Scientist: The target is a DUF4286 domain-containing protein from Bacteroidota: MVVYNVTISLDVSVAEDWLTWMRETHIPDVMATGHFRDSKICRVHGEEEGGVTYAIMYTAISQEDLDTYQEKHSPRLQQEHTEKFQGKFASFRTLLSVLQEFK

The starting design is a 92-residue minibinder: SIKNEEYEILILTRNKNSGKLLPLKVQIKDEKILGVSNFSKLEQFKKENKEAEPVDEELKEIALEAAEKALKIFGLDNYEPIEVKMRKVKLR

Here is the predicted structure of the unmutated complex.
Amino acid sequence: MVVYNVTISLDVSVAEDWLTWMRETHIPDVMATGHFRDSKICRVHGEEEGGVTYAIMYTAISQEDLDTYQEKHSPRLQQEHTEKFQGKFASFRTLLSVLQEFK
Amino acid sequence: SIKNEEYEILILTRNKNSGKLLPLKVQIKDEKILGVSNFSKLEQFKKENKEAEPVDEELKEIALEAAEKALKIFGLDNYEPIEVKMRKVKLR
């Protein structure tokens, strides 16, 4: 099971608008591609002046689904984000394999 | 002259200690930063870098400053740039 994690730092001036757009439009559009079984958005705590950091974790159905998403859907979806929040963000993507879940 | 051109500055960085590679993309329009991100896969960076051309020196300076800031935000300031190229964003 592969988690596609996007950590993103937003300028504080756009964080509220960004979060609203993420909840209402962007994350639903990513999920609608059919390649992810679930997703989670979290606020990252820490010291950052003028910025707010979030982590969005998308659980891909399989590695093949993630590869397809990145080839066929990701370019358009990333461009939409850039167009809305240009100049106000930096992002960092990591791929995680789930080794074990504990309850 | 007036420009409406958008560029992507492709920056390959290397961890100063381990040698691990971290490919970055800086999006620029009219000499202003649109965004900074990484490539989660080196293969994808290589595909885009193959179409890249030598970077304009002024754009290089702007992009490197933005990349350094982003690396500090994510706690990755042990990386140094080893290659910088650019590509023009294609129109729809």
């Amino acid at each position: 099971m592969v988690v596609y994690n996007v950590t993103i730092s937003l300028d504080v001036s756009v964080a509220e608008d960004w979060l609203t757009w993420m909840r209402e439009t962007h994350i639903p559009d990513v999920m609608a591609t059919g390649h992810f079984r679930d997703s989670k958005i979290c606020r990252v705590h820490g010291e950052e002046e003028g910025g707010v950091t979030y982590a969005i974790m998308y659980t891909a159905i399989s590695q093949e689904d993630l590869d397809t998403y990145q080839e066929k859907h990701s370019p358009r979806l990333q461009q939409e984000h850039t167009e809305k929040f240009q100049g106000k963000f930096a992002s960092f993507r990591t791929l995680l394999s789930v080794l074990q879940e504990f309850k | 002259s007036i420009k409406n051109e958008e560029y992507e500055i492709l920056i390959l960085t290397r961890n100063k200690n381990s040698g691990k590679l971290l490919p970055l993309k800086v999006q620029i329009k009219d000499e202003k930063i649109l965004g900074v991100s990484n490539f989660s896969k080196l293969e994808q960076f290589k595909k885009e870098n193959k179409e890249a051309e030598p970077v304009d020196e002024e754009l290089k300076e702007i992009a490197l400053e933005a990349a350094e800031k982003a690396l500090k935000i994510f706690g990755l300031d042990n990386y140094e740039p080893i290659e910088v190229k650019m590509r023009k964003v294609k129109l729809r």

What does the site look like?

Colleague: The structures and binding outcomes here are all computer predictions, not measurements. The binder's third strand pairs with the target through backbone hydrogen bonds, from binder Leu34 to target Gly87 and from binder Val36 to target Ser91. The binder's Leu22, Asn38, Phe74 and Leu76 gather around target Phe92, while its Ser40 and Lys41 lie against target Leu95.

Scientist: What does Ile73→Phe do, in the binder's second helix?

Colleague: Predicted affinity is lower. Ile73 only grazes target Ser9 and Glu48. The larger ring may not fit there, but this candidate has no reliable bound structure to confirm that.

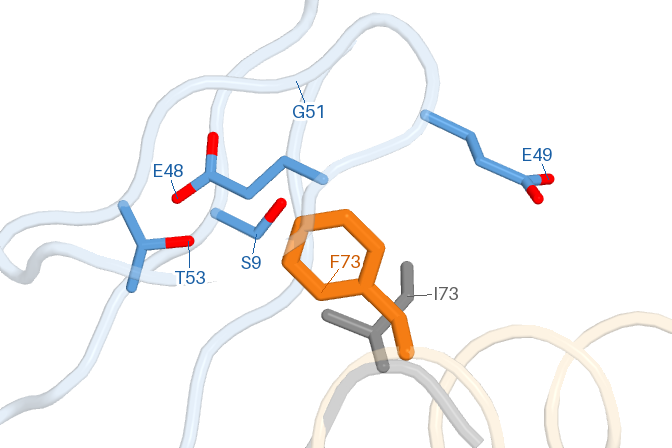
Ile73→Phe near target Ser9 and Glu48, with the old side chain gray, the new one orange and target residues blue. Each close-up shows one of several predicted models, with close polar atoms joined by dashes; the description keeps to bonds found in a majority of the models.

Scientist: And Ser40→His, in the loop after the third strand?

Colleague: It lowers predicted affinity. Serine hydrogen-bonds to target Gln70 and rests against target Leu95. Histidine could be too bulky for that spot, though its placement is uncertain.

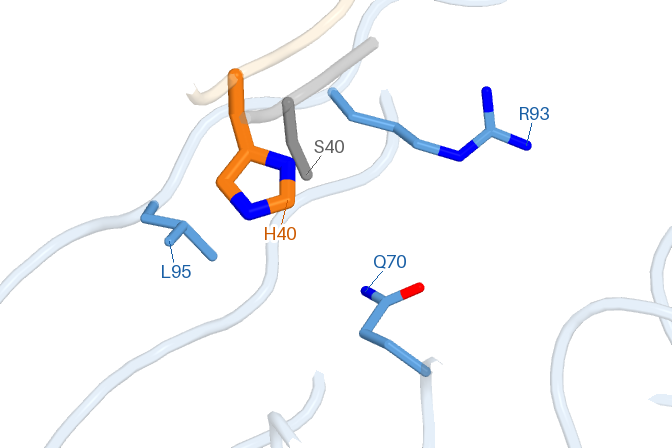
Ser40→His beside target Gln70, Arg93 and Leu95.

Scientist: How about Leu22→Trp + Lys41→Asn, in the second strand and that same loop?

Colleague: The pair has lower predicted affinity. Leu22 touches target Phe92, while Lys41 forms a salt bridge with target Asp67 and a hydrogen bond with target Gln70. Tryptophan adds bulk and asparagine removes the charge. Either could hurt, and no dependable model of the complex emerges.

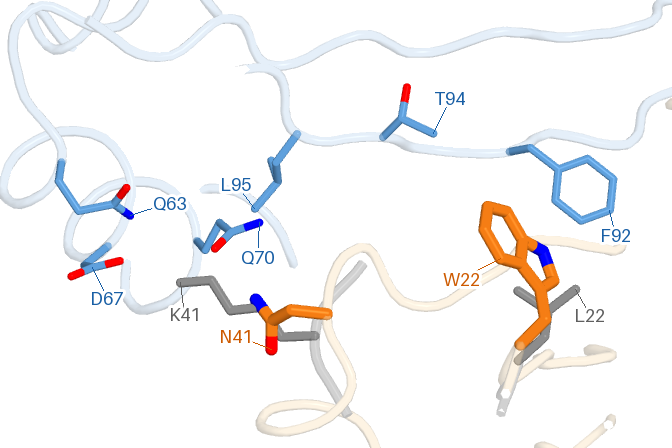
Leu22→Trp + Lys41→Asn with target Asp67, Gln70, Phe92 and Leu95.

Scientist: What happens with Phe74→Leu, in the second helix?

Colleague: Affinity is predicted to fall. The phenylalanine spreads across target Thr7, Ala90, Ser91 and Phe92. Leucine is also hydrophobic, so the ring's size and flat shape probably matter, although the new contacts cannot be assigned with confidence.

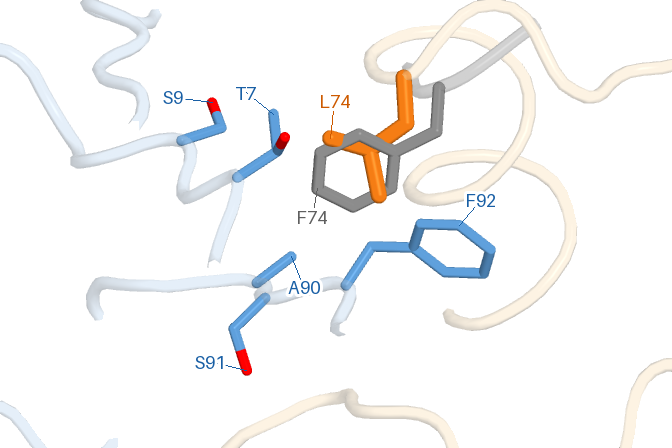
Phe74→Leu with target Thr7, Ala90, Ser91 and Phe92.

Scientist: What about Leu34→Ile, on the third strand?

Colleague: Predicted affinity is about the same. Isoleucine keeps the contact with target Gln86 and the backbone bond to target Gly87, as suits a conservative swap. It also reaches target Thr82, without evident benefit, so Leu34 stays.

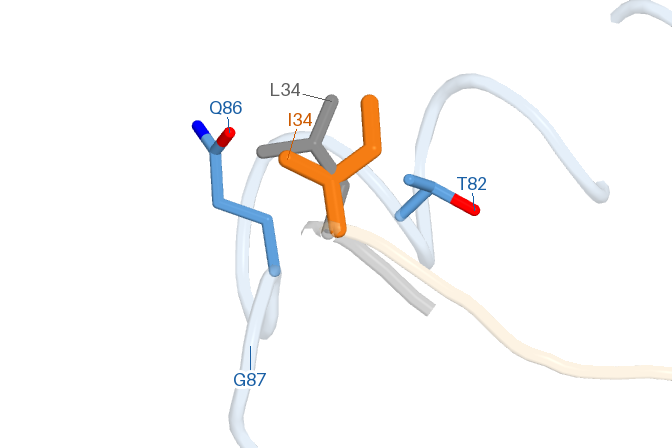
Leu34→Ile next to target Thr82, Gln86 and Gly87.

Scientist: And Leu34→His + Ile73→His?

Colleague: Predicted affinity is far lower. Two aliphatic side chains, one against target Gln86 and one near target Ser9, become polar rings. The binder can no longer be placed reliably, and neither mutation can be singled out.

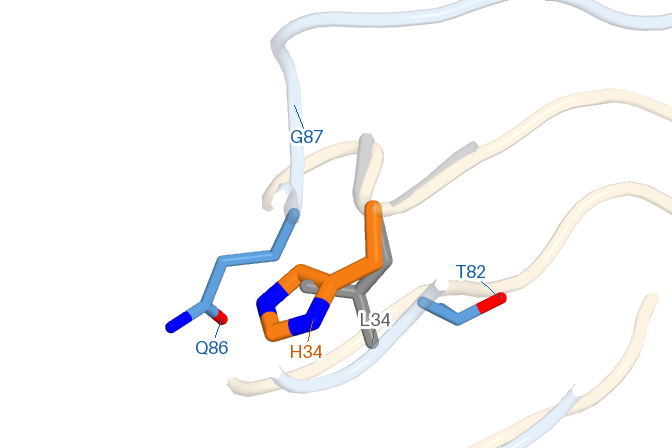
Leu34→His with target Thr82, Gln86 and Gly87.

Scientist: How does Leu34→Lys fare?

Colleague: It leaves predicted affinity essentially unchanged. Lysine's long chain lies along target Thr82 and Gln86, and the backbone bond holds. It gains a salt bridge with target Glu83, but binder Glu6 now sits close to that same glutamate, so repulsion may offset the attraction. The mutation is not kept.

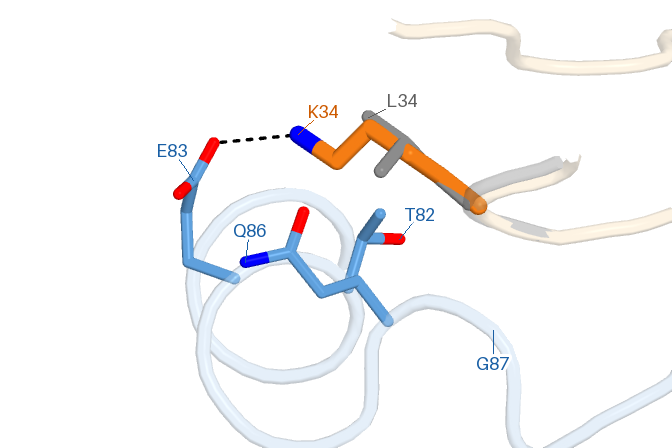
Leu34→Lys among target Thr82, Glu83, Gln86 and Gly87.

Scientist: What of Asn38→Trp, further along that strand?

Colleague: That candidate has much lower predicted affinity. Asparagine fits against target Phe92 and Arg93 and hydrogen-bonds to that arginine's backbone. A large indole probably cannot reproduce the small amide's fit or its bond, though there is no trustworthy structure to inspect.

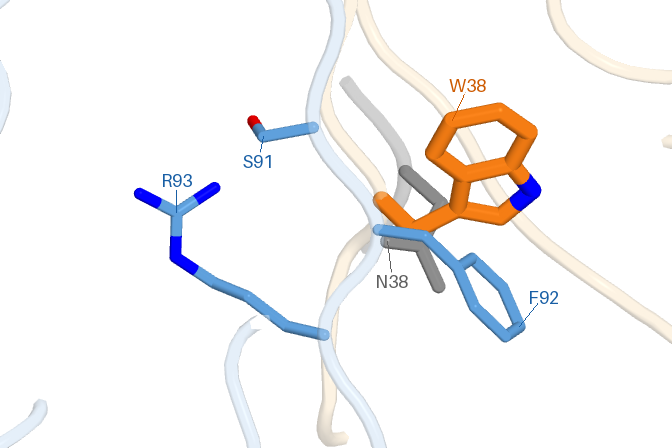
Asn38→Trp beside target Ser91, Phe92 and Arg93.

Scientist: And Glu6→Ile, on the binder's first strand?

Colleague: There is little change in predicted affinity. Glu6 only brushes target Gln79, and isoleucine makes no lasting contact, so little seems at stake. The starting sequence remains the working design.

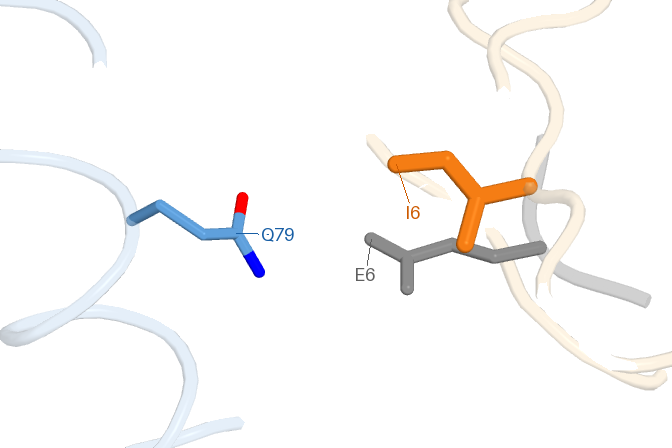
Glu6→Ile near target Gln79.

Scientist: What does Ser40→Pro do?

Colleague: Predicted affinity is higher, and this becomes the working design. The position gives up its hydrogen bond to target Gln70, but the proline ring rests against target Arg93 as well as Leu95. A compact nonpolar residue seems to suit this spot where histidine does not, and proline may also steady the loop.

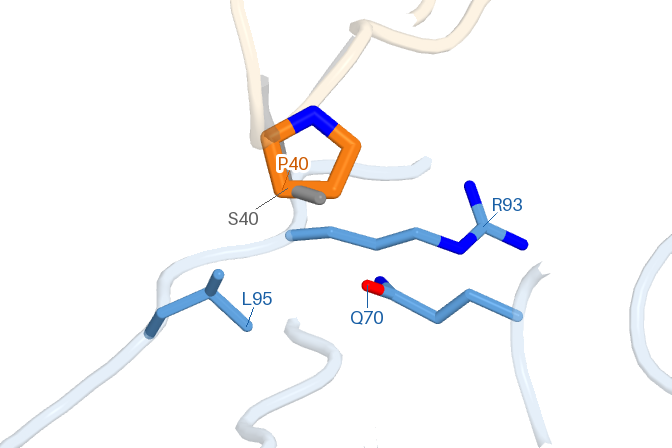
Ser40→Pro with target Gln70, Arg93 and Leu95.

Scientist: With Pro40 in place, how about Lys41→Tyr?

Colleague: Predicted affinity holds about level. The salt bridge to target Asp67 gives way to hydrogen bonds with target Gln63 and Asp67, and contact with target Leu95 persists. It looks like an even trade, and Lys41 stays.

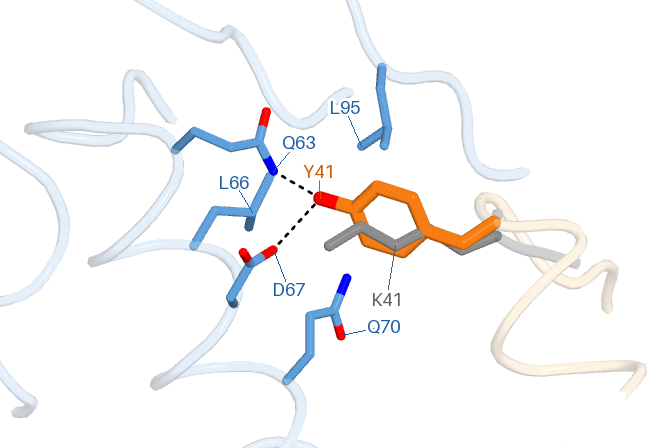
Lys41→Tyr near target Gln63, Asp67 and Leu95.

Scientist: And Gly35→Ala, on the third strand?

Colleague: Predicted affinity is far higher. Glycine scarcely reaches target Phe89, whereas alanine's methyl group sits against it. That plausibly fills a small hydrophobic gap, and a less flexible backbone may help the strand pair. Ala35 joins Pro40 in the working design.

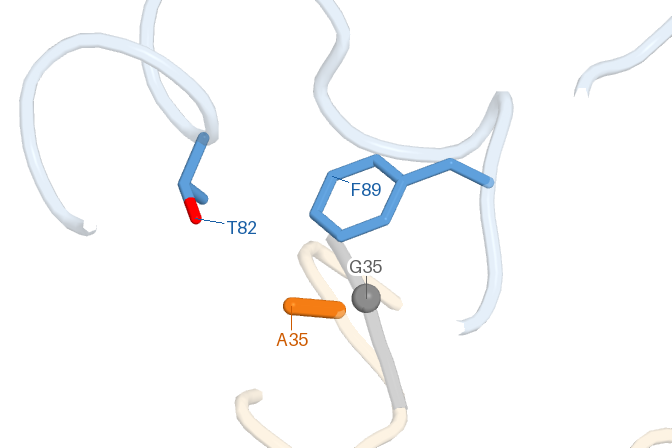
Gly35→Ala beside target Thr82 and Phe89.

Scientist: What comes of Leu34→Ser + Phe74→Asn?

Colleague: A large drop in predicted affinity. Ser34 retains leucine's contacts. In the working design Phe74 covers target Thr7, Ser9, Ala90, Ser91 and Phe92, but asparagine reaches only Phe92. Binder Leu24 and Leu71 now touch that target ring while binder Leu22 leaves it, and binder Gln44 loses a hydrogen bond to target Gln70. Losing Phe74 is the likelier cause, given the leucine result there, but serine may contribute.

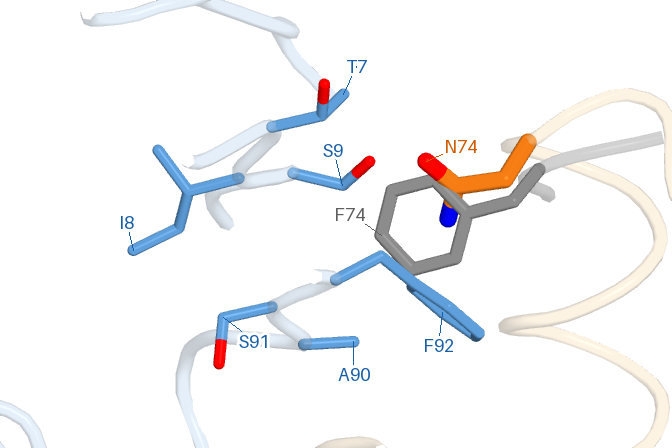
Phe74→Asn with target Thr7, Ser9, Ala90, Ser91 and Phe92.

Scientist: How about Glu31→Gly + Lys60→Glu, in a binder loop and the second helix?

Colleague: Predicted affinity hardly moves. Neither position has a stable contact with the target before or after, which fits that result. The pair is not carried forward.

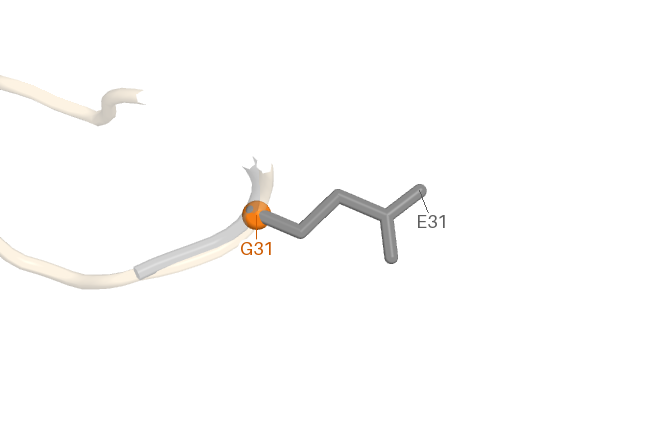
Glu31→Gly, with no target residue near enough to draw.

Scientist: And Glu48→Ala + Asn49→Leu, in the binder's first helix?

Colleague: Together they give higher predicted affinity, and both enter the working design. The contacts do not explain it, since neither the old nor the new residues engage the target steadily. Alanine and leucine favor helices and might stabilize the binder's fold, but that is conjecture, and neither can take the credit alone.

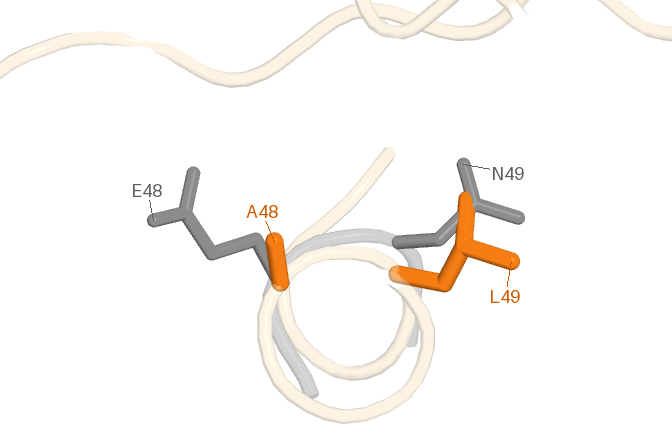
Glu48→Ala + Asn49→Leu on the binder, with no target residue within drawing range.

Scientist: What does Leu34→Phe give?

Colleague: Much lower predicted affinity. The ring touches target Thr82 and Gln86, and the backbone bond to target Gly87 survives, just as with isoleucine and lysine, so the contacts leave the loss unexplained. Perhaps the position accommodates an aliphatic chain more easily than a rigid ring, though those candidates come from an earlier working design.

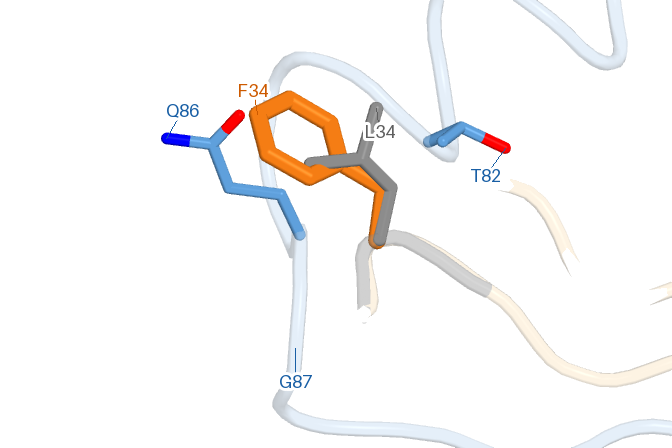
Leu34→Phe next to target Thr82, Gln86 and Gly87.

Scientist: And Ser37→Tyr, on the same strand?

Colleague: Predicted affinity falls steeply. Serine only skims target Ser91 and Arg93. Tyrosine hydrogen-bonds to target Thr82 and leans on target Phe89 and Arg93, but binder Phe74 loses touch with target Ser9. The added bulk may shift the binder enough to outweigh the new contacts.

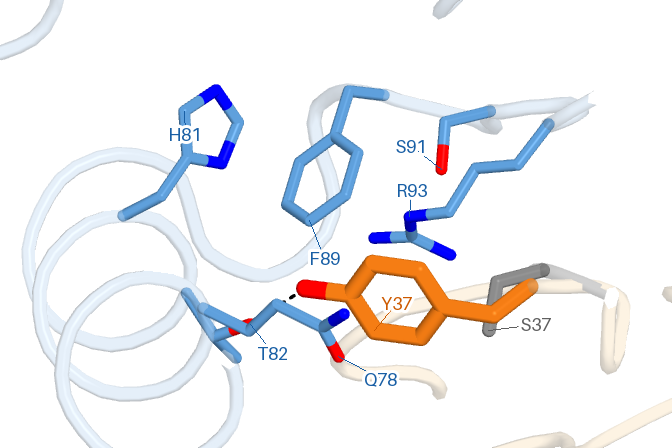
Ser37→Tyr among target Thr82, Phe89, Ser91 and Arg93.

Scientist: How does Pro40→Asp fare?

Colleague: Its predicted affinity is far lower. Aspartate gains a hydrogen bond to target Gln70 and a salt bridge with target Arg93, but proline's packing is gone. Binder Asn38 also stops resting on target Arg93, and binder Lys41 on target Leu95. Close packing seems worth more here than polar bonds, which carry the cost of stripping water from a charge.

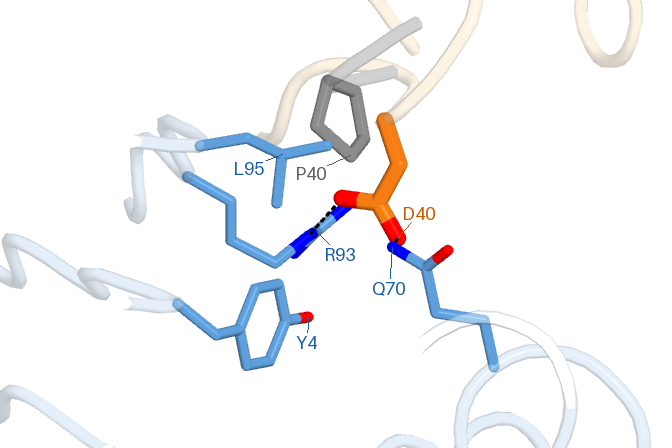
Pro40→Asp with target Gln70, Arg93 and Leu95.

Scientist: What about Leu34→Pro + Lys41→His?

Colleague: The pair sharply lowers predicted affinity, and the bound arrangement is uncertain. Proline lacks a backbone NH and may disrupt the pairing at target Gly87, while a mostly neutral histidine would probably weaken the salt bridge to target Asp67. Their effects cannot be separated.

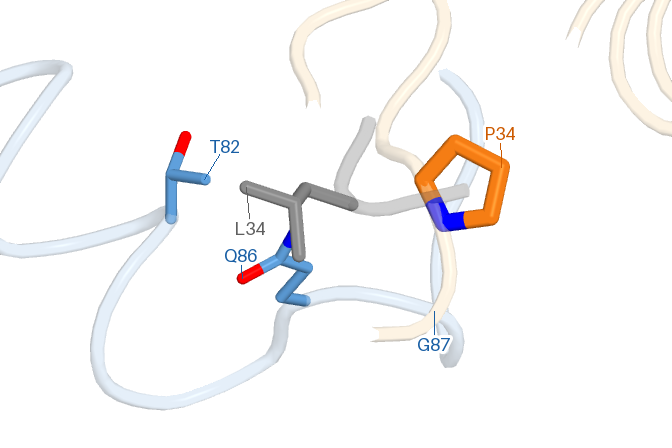
Leu34→Pro near target Thr82, Gln86 and Gly87.

Scientist: Which design is best overall?

Colleague: The one carrying Gly35→Ala + Ser40→Pro + Glu48→Ala + Asn49→Leu. Its predicted affinity is far higher than the starting design's, and its interface is modelled with confidence. Its sequence is: SIKNEEYEILILTRNKNSGKLLPLKVQIKDEKILAVSNFPKLEQFKKALKEAEPVDEELKEIALEAAEKALKIFGLDNYEPIEVKMRKVKLR

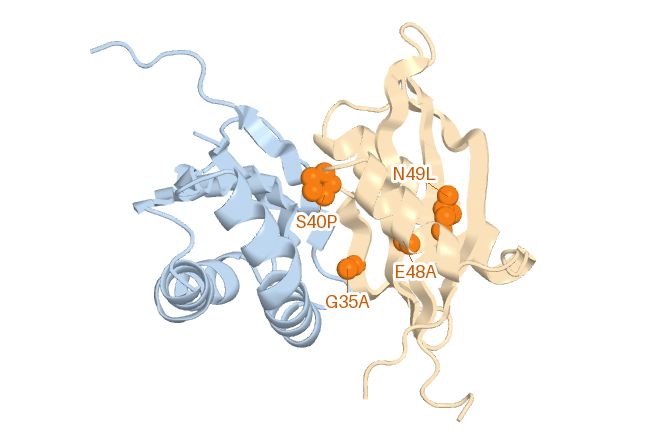
The whole final complex, with the target pale blue, the binder pale orange and side chains that differ from the start as orange spheres.

Scientist: So what does this target want from a binder?

Colleague: The predictions favor a strand that pairs with target Gly87 and Ser91, supported by snug packing. On the binder, that means alanine at 35 against target Phe89, a small amide at 38 bonding to the backbone of target Arg93, and proline at 40 against target Arg93 and Leu95. They also favor an aromatic ring at binder position 74, which joins binder Leu22 and Leu76 around target Phe92.

Binder position 41 can meet target Asp67 with either lysine or tyrosine, and position 34 accepts leucine, isoleucine or lysine. The final model also links binder Gln44 to target Gln70 and binder Arg92 to target Glu83, though no mutation tests either. Away from the interface, binder Ala48 and Leu49 are favored as a pair.

The predictions argue against bulky rings at binder positions 34, 37, 38 and 73, histidine or aspartate at 40, and shrinking Phe74. They favor a close fit over extra hydrogen bonds or salt bridges gained at the expense of packing.